# Fitting a nanobody to a YdhG-like domain

This site poses a mixed chemical problem: an N-terminal stretch offers backbone hydrogen bonds, while the surface nearby combines aromatic rings, glycines and charged side chains. A binder must cover the nonpolar parts without stranding polar groups. The target is a YdhG-like domain-containing protein from Bacteroidota, possibly just one domain of it. All structures here, and every gain, loss or tie in binding, are computed rather than measured.

Target sequence: MAELKTKPENVDIKAFIDALPDEQRDDCNYLLKTMQKITGEKPEFWTGGMIGFGRYTYQGKTCSGEWFPLGFSPRKNYLSIYLLGYIDESDPLLTNLGKFKAGKGCLNIKRLSDIDKPVLEQIIKNNNKK

Starting nanobody: EVQLQASGGGFVQPGGSLRLSCAASGSTDDINLVGWFRQAPGKEREFVSAIGWGVGDYSYYADSVKGRFTISRDNSKNTVYLQMNSLRAEDTATYYCAPSLDLDRPGRFDYWGQGTQVTVSS

Modelled complex:
Amino acid sequence: MAELKTKPENVDIKAFIDALPDEQRDDCNYLLKTMQKITGEKPEFWTGGMIGFGRYTYQGKTCSGEWFPLGFSPRKNYLSIYLLGYIDESDPLLTNLGKFKAGKGCLNIKRLSDIDKPVLEQIIKNNNKK
Amino acid sequence: EVQLQASGGGFVQPGGSLRLSCAASGSTDDINLVGWFRQAPGKEREFVSAIGWGVGDYSYYADSVKGRFTISRDNSKNTVYLQMNSLRAEDTATYYCAPSLDLDRPGRFDYWGQGTQVTVSS
Repeated sequence: MAELKTKPENVDIKAFIDALPDEQRDDCNYLLKTMQKITGEKPEFWTGGMIGFGRYTYQGKTCSGEWFPLGFSPRKNYLSIYLLGYIDESDPLLTNLGKFKAGKGCLNIKRLSDIDKPVLEQIIKNNNKK
Repeated sequence: EVQLQASGGGFVQPGGSLRLSCAASGSTDDINLVGWFRQAPGKEREFVSAIGWGVGDYSYYADSVKGRFTISRDNSKNTVYLQMNSLRAEDTATYYCAPSLDLDRPGRFDYWGQGTQVTVSS
């Protein structure tokens, strides 16, 4: 098997976040609280250091598995926020968000202070309705 | 464009040890995991071990190597290490390291470089 399966894992999320540098820890605690509040889902740690909220199954021609409709991950120099589907940079909410880089299915931000938190929360609410 | 370079292979007797290195260069900020894989002649490539890149402490091992292999990283050198102890003949293979990138599906590994040969024989 040439791949590592991506799945929920038994990792203490509080311990993981508490070990982060102070600024990332504060940003991650905000995301944890906010995403849980908006979705009503318990956070889960996923393979690769991602914290997801909710689960769905997918079925492709050659593979099947589970994924999450919303999540985040602290990275070396930025935070990734994972959303459902394609990131449409023409979305008016994204033009008002602040400093970010769009990835495939994610928003990459250096710090939450670089973005408008109310706008981010609306993006998460809209994602939750999908 | 990220590049990973595996090294440190060699010949060793059963029960011996080797330490492999995987040095990363280029666009390393996008790396999520660094994984070690191996392929013996006539067999499919198989997962060996993986470690999170840059933040947090999380690592993964195939059942066949748990307790014998230890993965680690040195963030100051952008390098991941695989310490292989208690080596067995079935560990003989070409070992590859590859990144899993945040912009792709997490847990999938792409951008395979050249491998390093590990041969365990009497």

Residues are numbered sequentially along each chain, not by an antibody scheme. Every swap is in the binder, and each design is compared with the template, the best design so far.

## Across the three CDR loops

The first design changes aspartate 102 to arginine and arginine 105 to phenylalanine, and predicted binding is greatly reduced. Neither CDR3 residue holds a steady target contact beforehand, and the variant cannot be placed reliably, so contacts do not explain the loss.

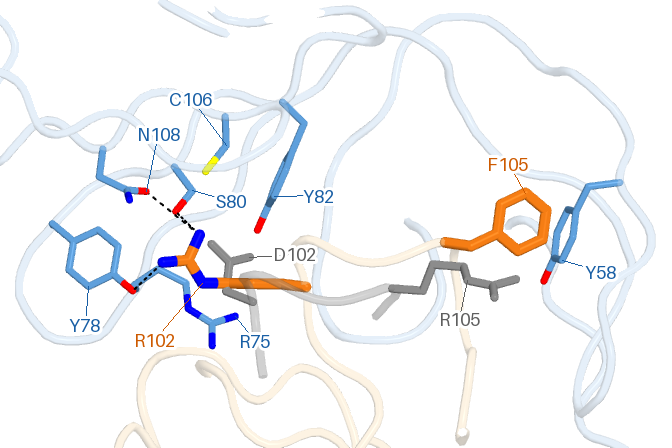
Aspartate 102 to arginine and arginine 105 to phenylalanine near target Tyr58, Arg75 and Tyr82, with old side chains gray, new ones orange and target residues blue. These views use one predicted model apiece and draw its polar contacts as dashes; the text goes by what most predictions agree on, which may be fewer bonds.

With isoleucine 31 to arginine and glycine 56 to leucine, predicted affinity falls sharply. Binder Ile31 has no lasting contact, and Gly56 only grazes target Phe16. Leucine might crowd that spot, but the new pose is uncertain and either swap could be responsible.

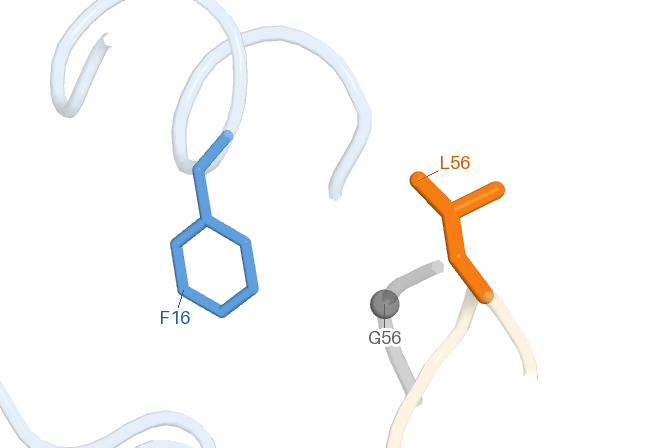
Glycine 56 to leucine beside target Phe16.

Pairing alanine 50 to lysine with arginine 105 to isoleucine also reduces predicted binding greatly. Binder Ala50 lies just within reach of target Leu4, perhaps an awkward place for a long, charged chain. No dependable pose emerges, and the two effects cannot be separated.

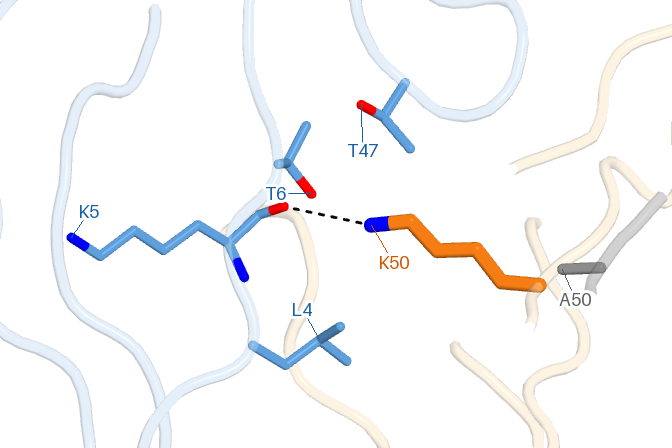
Alanine 50 to lysine near target Leu4, Lys5, Thr6 and Thr47.

Valine 55 to aspartate brings a steep fall in predicted affinity. The valine rests against target Pro74 and Arg75, whereas the variant has no well-defined placement. Despite the nearby positive charge, this spot seems to favor nonpolar packing over a carboxylate.

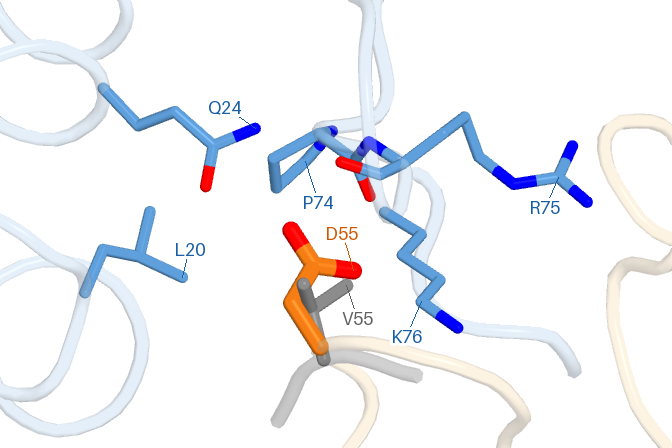
Valine 55 to aspartate, laid onto the earlier pose, near target Pro74, Arg75 and Lys76.

After arginine 108 to serine, predicted binding is reduced. The arginine lies against target Glu3 and forms a salt bridge with it. Serine lacks both the reach and the charge, a likely cause, although its pose is unresolved.

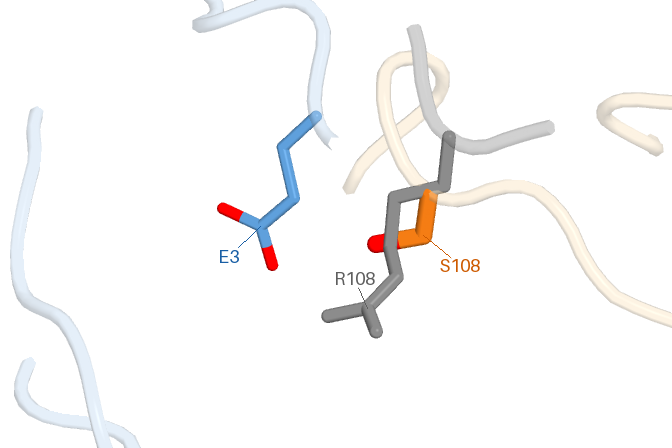
Arginine 108 to serine beside target Glu3.

## The middle of CDR3

Proline 106 to tyrosine improves predicted binding. The proline contacts target Met50 and Trp67, while the tyrosine meets target Tyr58 and Cys63. Binder Leu103 takes over Met50, and binder Arg105 gains Trp67 and a backbone hydrogen bond to target Thr6. The benefit may therefore come from resettling the whole loop. This design becomes the template.

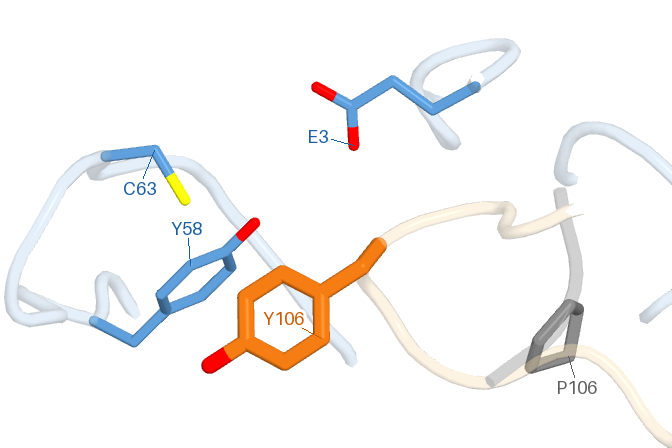
Proline 106 to tyrosine near target Glu3, Tyr58 and Cys63, with the old binder laid onto the new pose.

Changing leucine 103 to histidine and arginine 105 to leucine lowers predicted affinity. Histidine gives up target Met50 and only brushes target Lys104. Leucine keeps target Trp67 but loses the arginine's bonds to target Thr6 and Tyr58. A new salt bridge from binder Asp102 to target Arg75 apparently does not compensate.

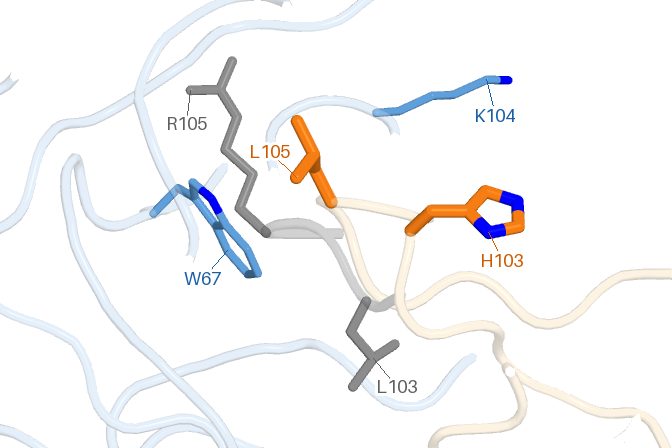
Arginine 105 to leucine and leucine 103 to histidine near target Trp67 and Lys104, with the old binder laid onto the new pose.

Predicted binding is reduced by aspartate 104 to isoleucine. The aspartate makes only glancing contacts with target Thr6, Trp67 and Lys104, while isoleucine adds a backbone hydrogen bond to Trp67. The contacts do not account for the decline, though the position may prefer a polar side chain.

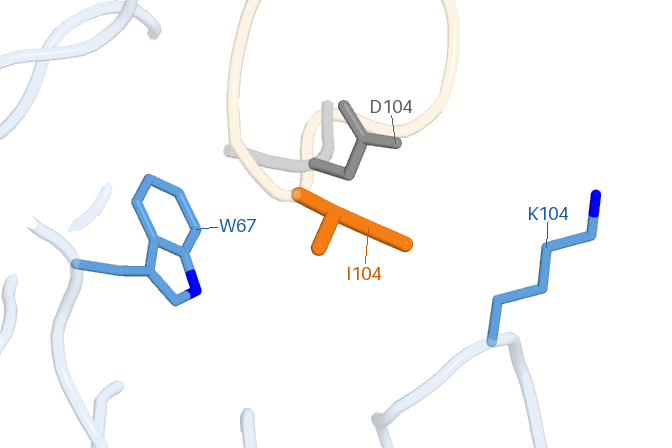
Aspartate 104 to isoleucine near target Trp67 and Lys104.

Aspartate 102 to asparagine together with glycine 107 to alanine improves predicted binding greatly. Position 102 loses a faint contact with target Arg75, and Ala107 keeps glycine's backbone hydrogen bond to target Leu4. Binder Arg105 now pairs backbone to backbone with target Thr6, Tyr106 trades target Tyr58 for Glu3, and binder Asp29 gains a salt bridge to target Lys76. Alanine, being less flexible, may steady the loop against the N-terminal stretch. Both swaps enter the template.

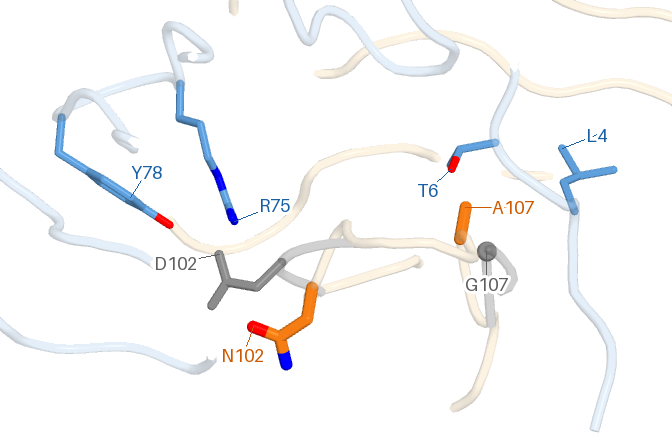
Glycine 107 to alanine and aspartate 102 to asparagine near target Leu4, Thr6, Arg75 and Tyr78.

## Around target Gly48 and Leu4

When tyrosine 58 to leucine accompanies phenylalanine 109 to methionine, predicted affinity falls a long way. Binder Tyr58 covers target Phe16, Phe45, Gly48 and Gly49 and hydrogen-bonds to the Gly48 backbone. Binder Phe109 bonds to the backbone of target Ala2 and leans on Leu4. Flat rings probably suit these surfaces, but the variant has no trustworthy pose and neither swap is tested alone.

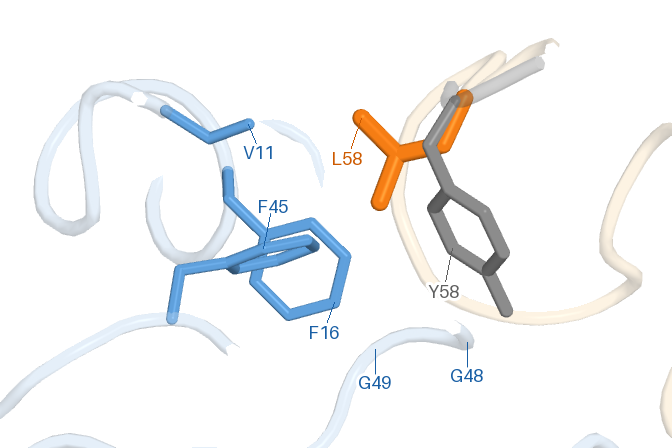
Tyrosine 58 to leucine, laid onto the earlier pose, near target Phe16, Phe45, Gly48 and Gly49.

Leucine 103 to glycine with alanine 107 to leucine greatly reduces predicted binding. Gly103 loses leucine's packing on target Gly48 and Met50 and its backbone bond to target Tyr82. Leu107 presses against target Leu4, Lys5 and Thr6 but lacks the backbone bond to Leu4, and the binder shifts position.

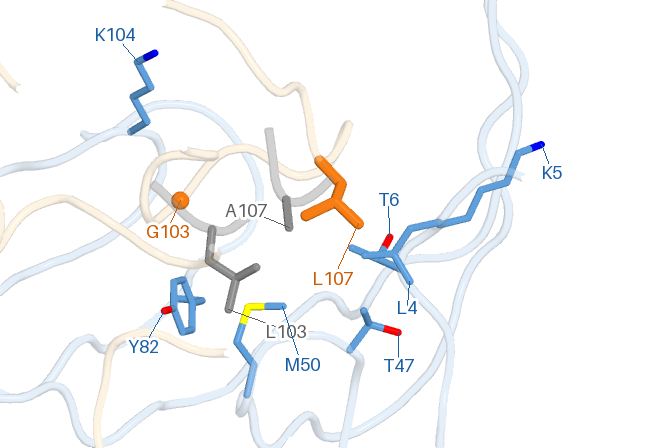
Alanine 107 to leucine and leucine 103 to glycine near target Leu4, Thr6, Met50 and Tyr82.

Alanine 107 to leucine alone is enough for a large fall in predicted affinity. Side-chain contact with target Leu4 and Thr6 replaces the backbone bond, and binder Asp104 and Arg105 lose their backbone bonds to Thr6. The extra bulk seems to disturb the loop's fit.

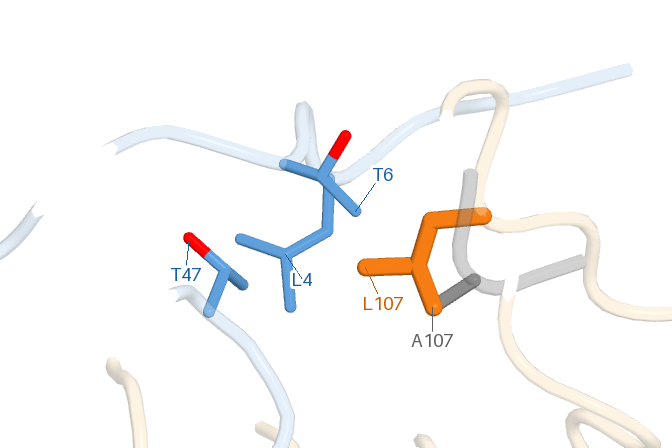
Alanine 107 to leucine near target Leu4, Thr6 and Thr47.

For asparagine 102 to aspartate plus leucine 103 to glycine, predicted binding is reduced. Asp102 gains only a marginal contact with target Arg75. Gly103 again surrenders the packing on target Gly48 and Met50 and the bond to Tyr82, the likelier source of the loss.

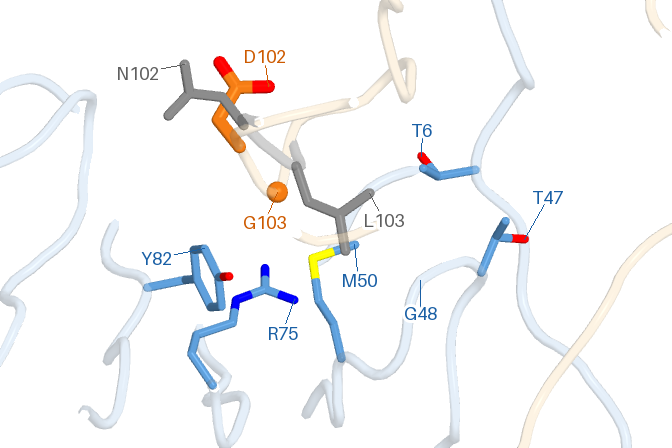
Leucine 103 to glycine and asparagine 102 to aspartate near target Gly48, Met50, Arg75 and Tyr82.

By itself, leucine 103 to glycine makes predicted affinity fall sharply. The same contacts disappear, the pose moves, and binder Asp29 lets go of target Lys76 and Asn77. Leucine thus appears to anchor the loop. Why the loss is milder alongside Asp102 is unclear.

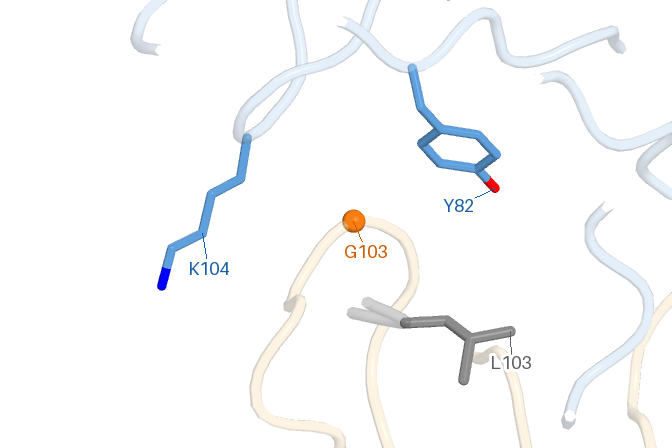
Leucine 103 to glycine near target Tyr82 and Lys104, with the old binder laid onto the new pose.

Asparagine 102 to aspartate alone leaves predicted binding essentially unchanged, and the template stays. Neither residue engages the target steadily. This reversal points to Ala107 as the source of the earlier paired gain.

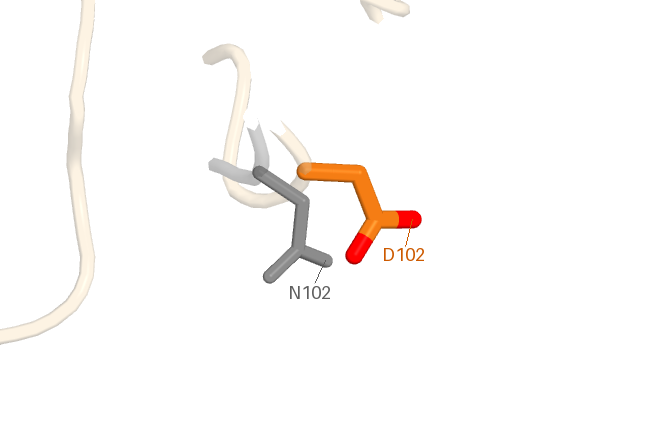
Asparagine 102 to aspartate, with no target residue close enough to be drawn.

## CDR3 between target Tyr82 and the N-terminus

With asparagine 102 to aspartate and aspartate 104 to glutamine, predicted affinity rises. Binder Gln104 retains the backbone bond to target Thr6, and now also lies against target Tyr82 and hydrogen-bonds to the backbone of target Lys104. Since the swap at 102 is neutral alone, glutamine probably supplies the gain, offering more reach than aspartate and a polar tip that isoleucine lacks. The template takes both swaps.

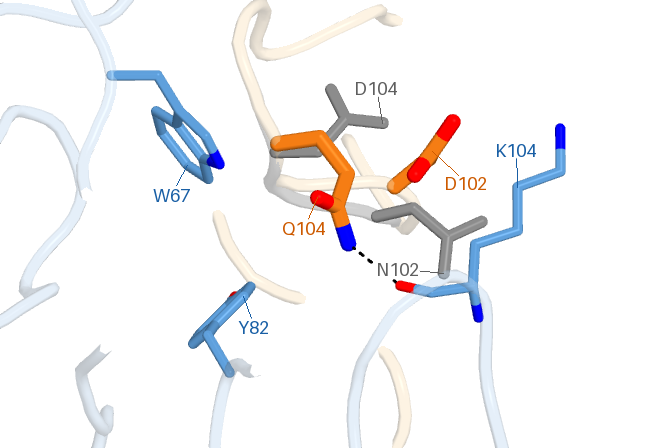
Aspartate 104 to glutamine and asparagine 102 to aspartate, with target Trp67, Tyr82 and Lys104.

Combining aspartate 30 to asparagine with alanine 107 to leucine reduces predicted binding. Position 30 loses a light touch on target Tyr78. Leu107 keeps the backbone bond to target Leu4 this time and packs there too, but binder Gln104 comes off target Tyr82. Bulk at 107 may again unsettle the loop, though Asn30 could contribute.

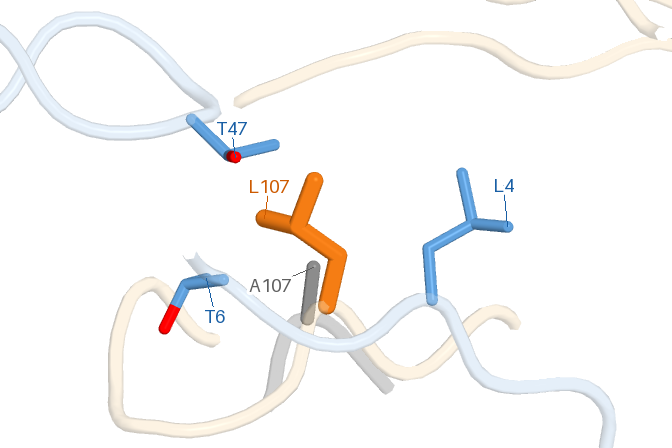
Alanine 107 to leucine, with target Leu4, Thr6 and Thr47.

Leucine 103 to glycine and tyrosine 106 to proline produce a large drop in predicted affinity. Gly103 loses target Gly48 and Met50, while Pro106 keeps target Glu3 but not Lys5. Binder Gln104 also loses its hold on target Thr6, Tyr82 and Lys104, suggesting disruption across the loop.

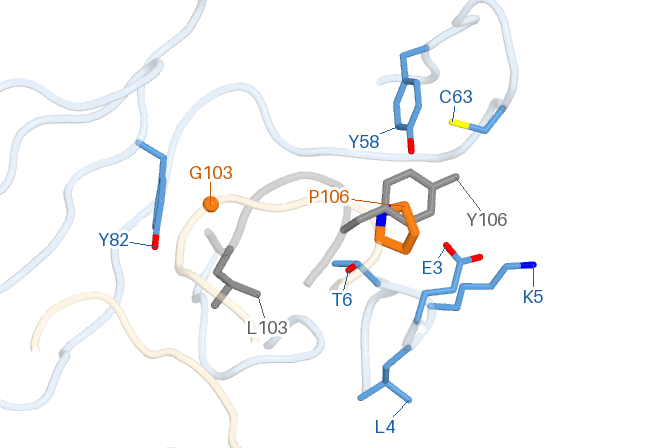
Tyrosine 106 to proline and leucine 103 to glycine near target Glu3, Lys5, Thr6 and Tyr82.

## The whole interface

The best design is the template carrying Gln104, Tyr106 and Ala107, with position 102 back at aspartate. Its predicted binding is greatly improved over the start, and its interface is modelled with confidence.

Final nanobody: EVQLQASGGGFVQPGGSLRLSCAASGSTDDINLVGWFRQAPGKEREFVSAIGWGVGDYSYYADSVKGRFTISRDNSKNTVYLQMNSLRAEDTATYYCAPSLDLQRYARFDYWGQGTQVTVSS

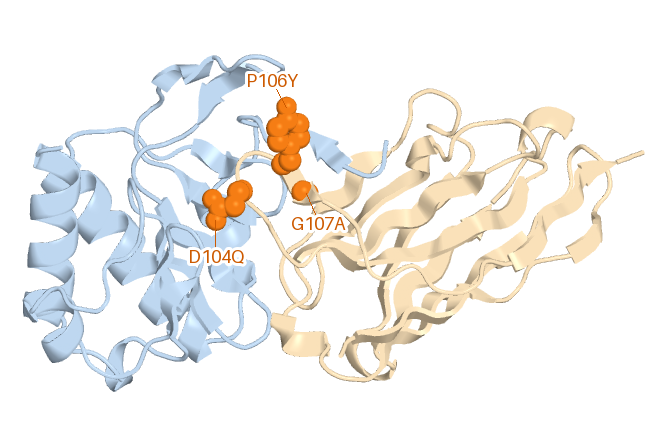
The final complex, with the target pale blue, the binder pale orange and side chains that differ from the start as orange spheres.

The predictions favor a CDR3 whose backbone pairs with target Ala2, Leu4 and Thr6 through binder positions 109, 107 and 105. Alanine suits 107 better than glycine or bulky leucine. Tyrosine is preferred over proline at 106, and arginine at 108 complements target Glu3. Position 103 wants a hydrophobic side chain such as leucine over target Gly48 and Met50, while 104 favors a long, polar glutamine beside target Tyr82. Position 102 accepts aspartate or asparagine.

In CDR2, the predictions favor nonpolar Val55 against target Arg75. Binder Tyr58, Arg105 and Phe109 also look worth keeping, although each is replaced only in paired swaps. The changes to avoid are aspartate at 55, glycine at 103, isoleucine at 104, leucine at 107 and serine at 108.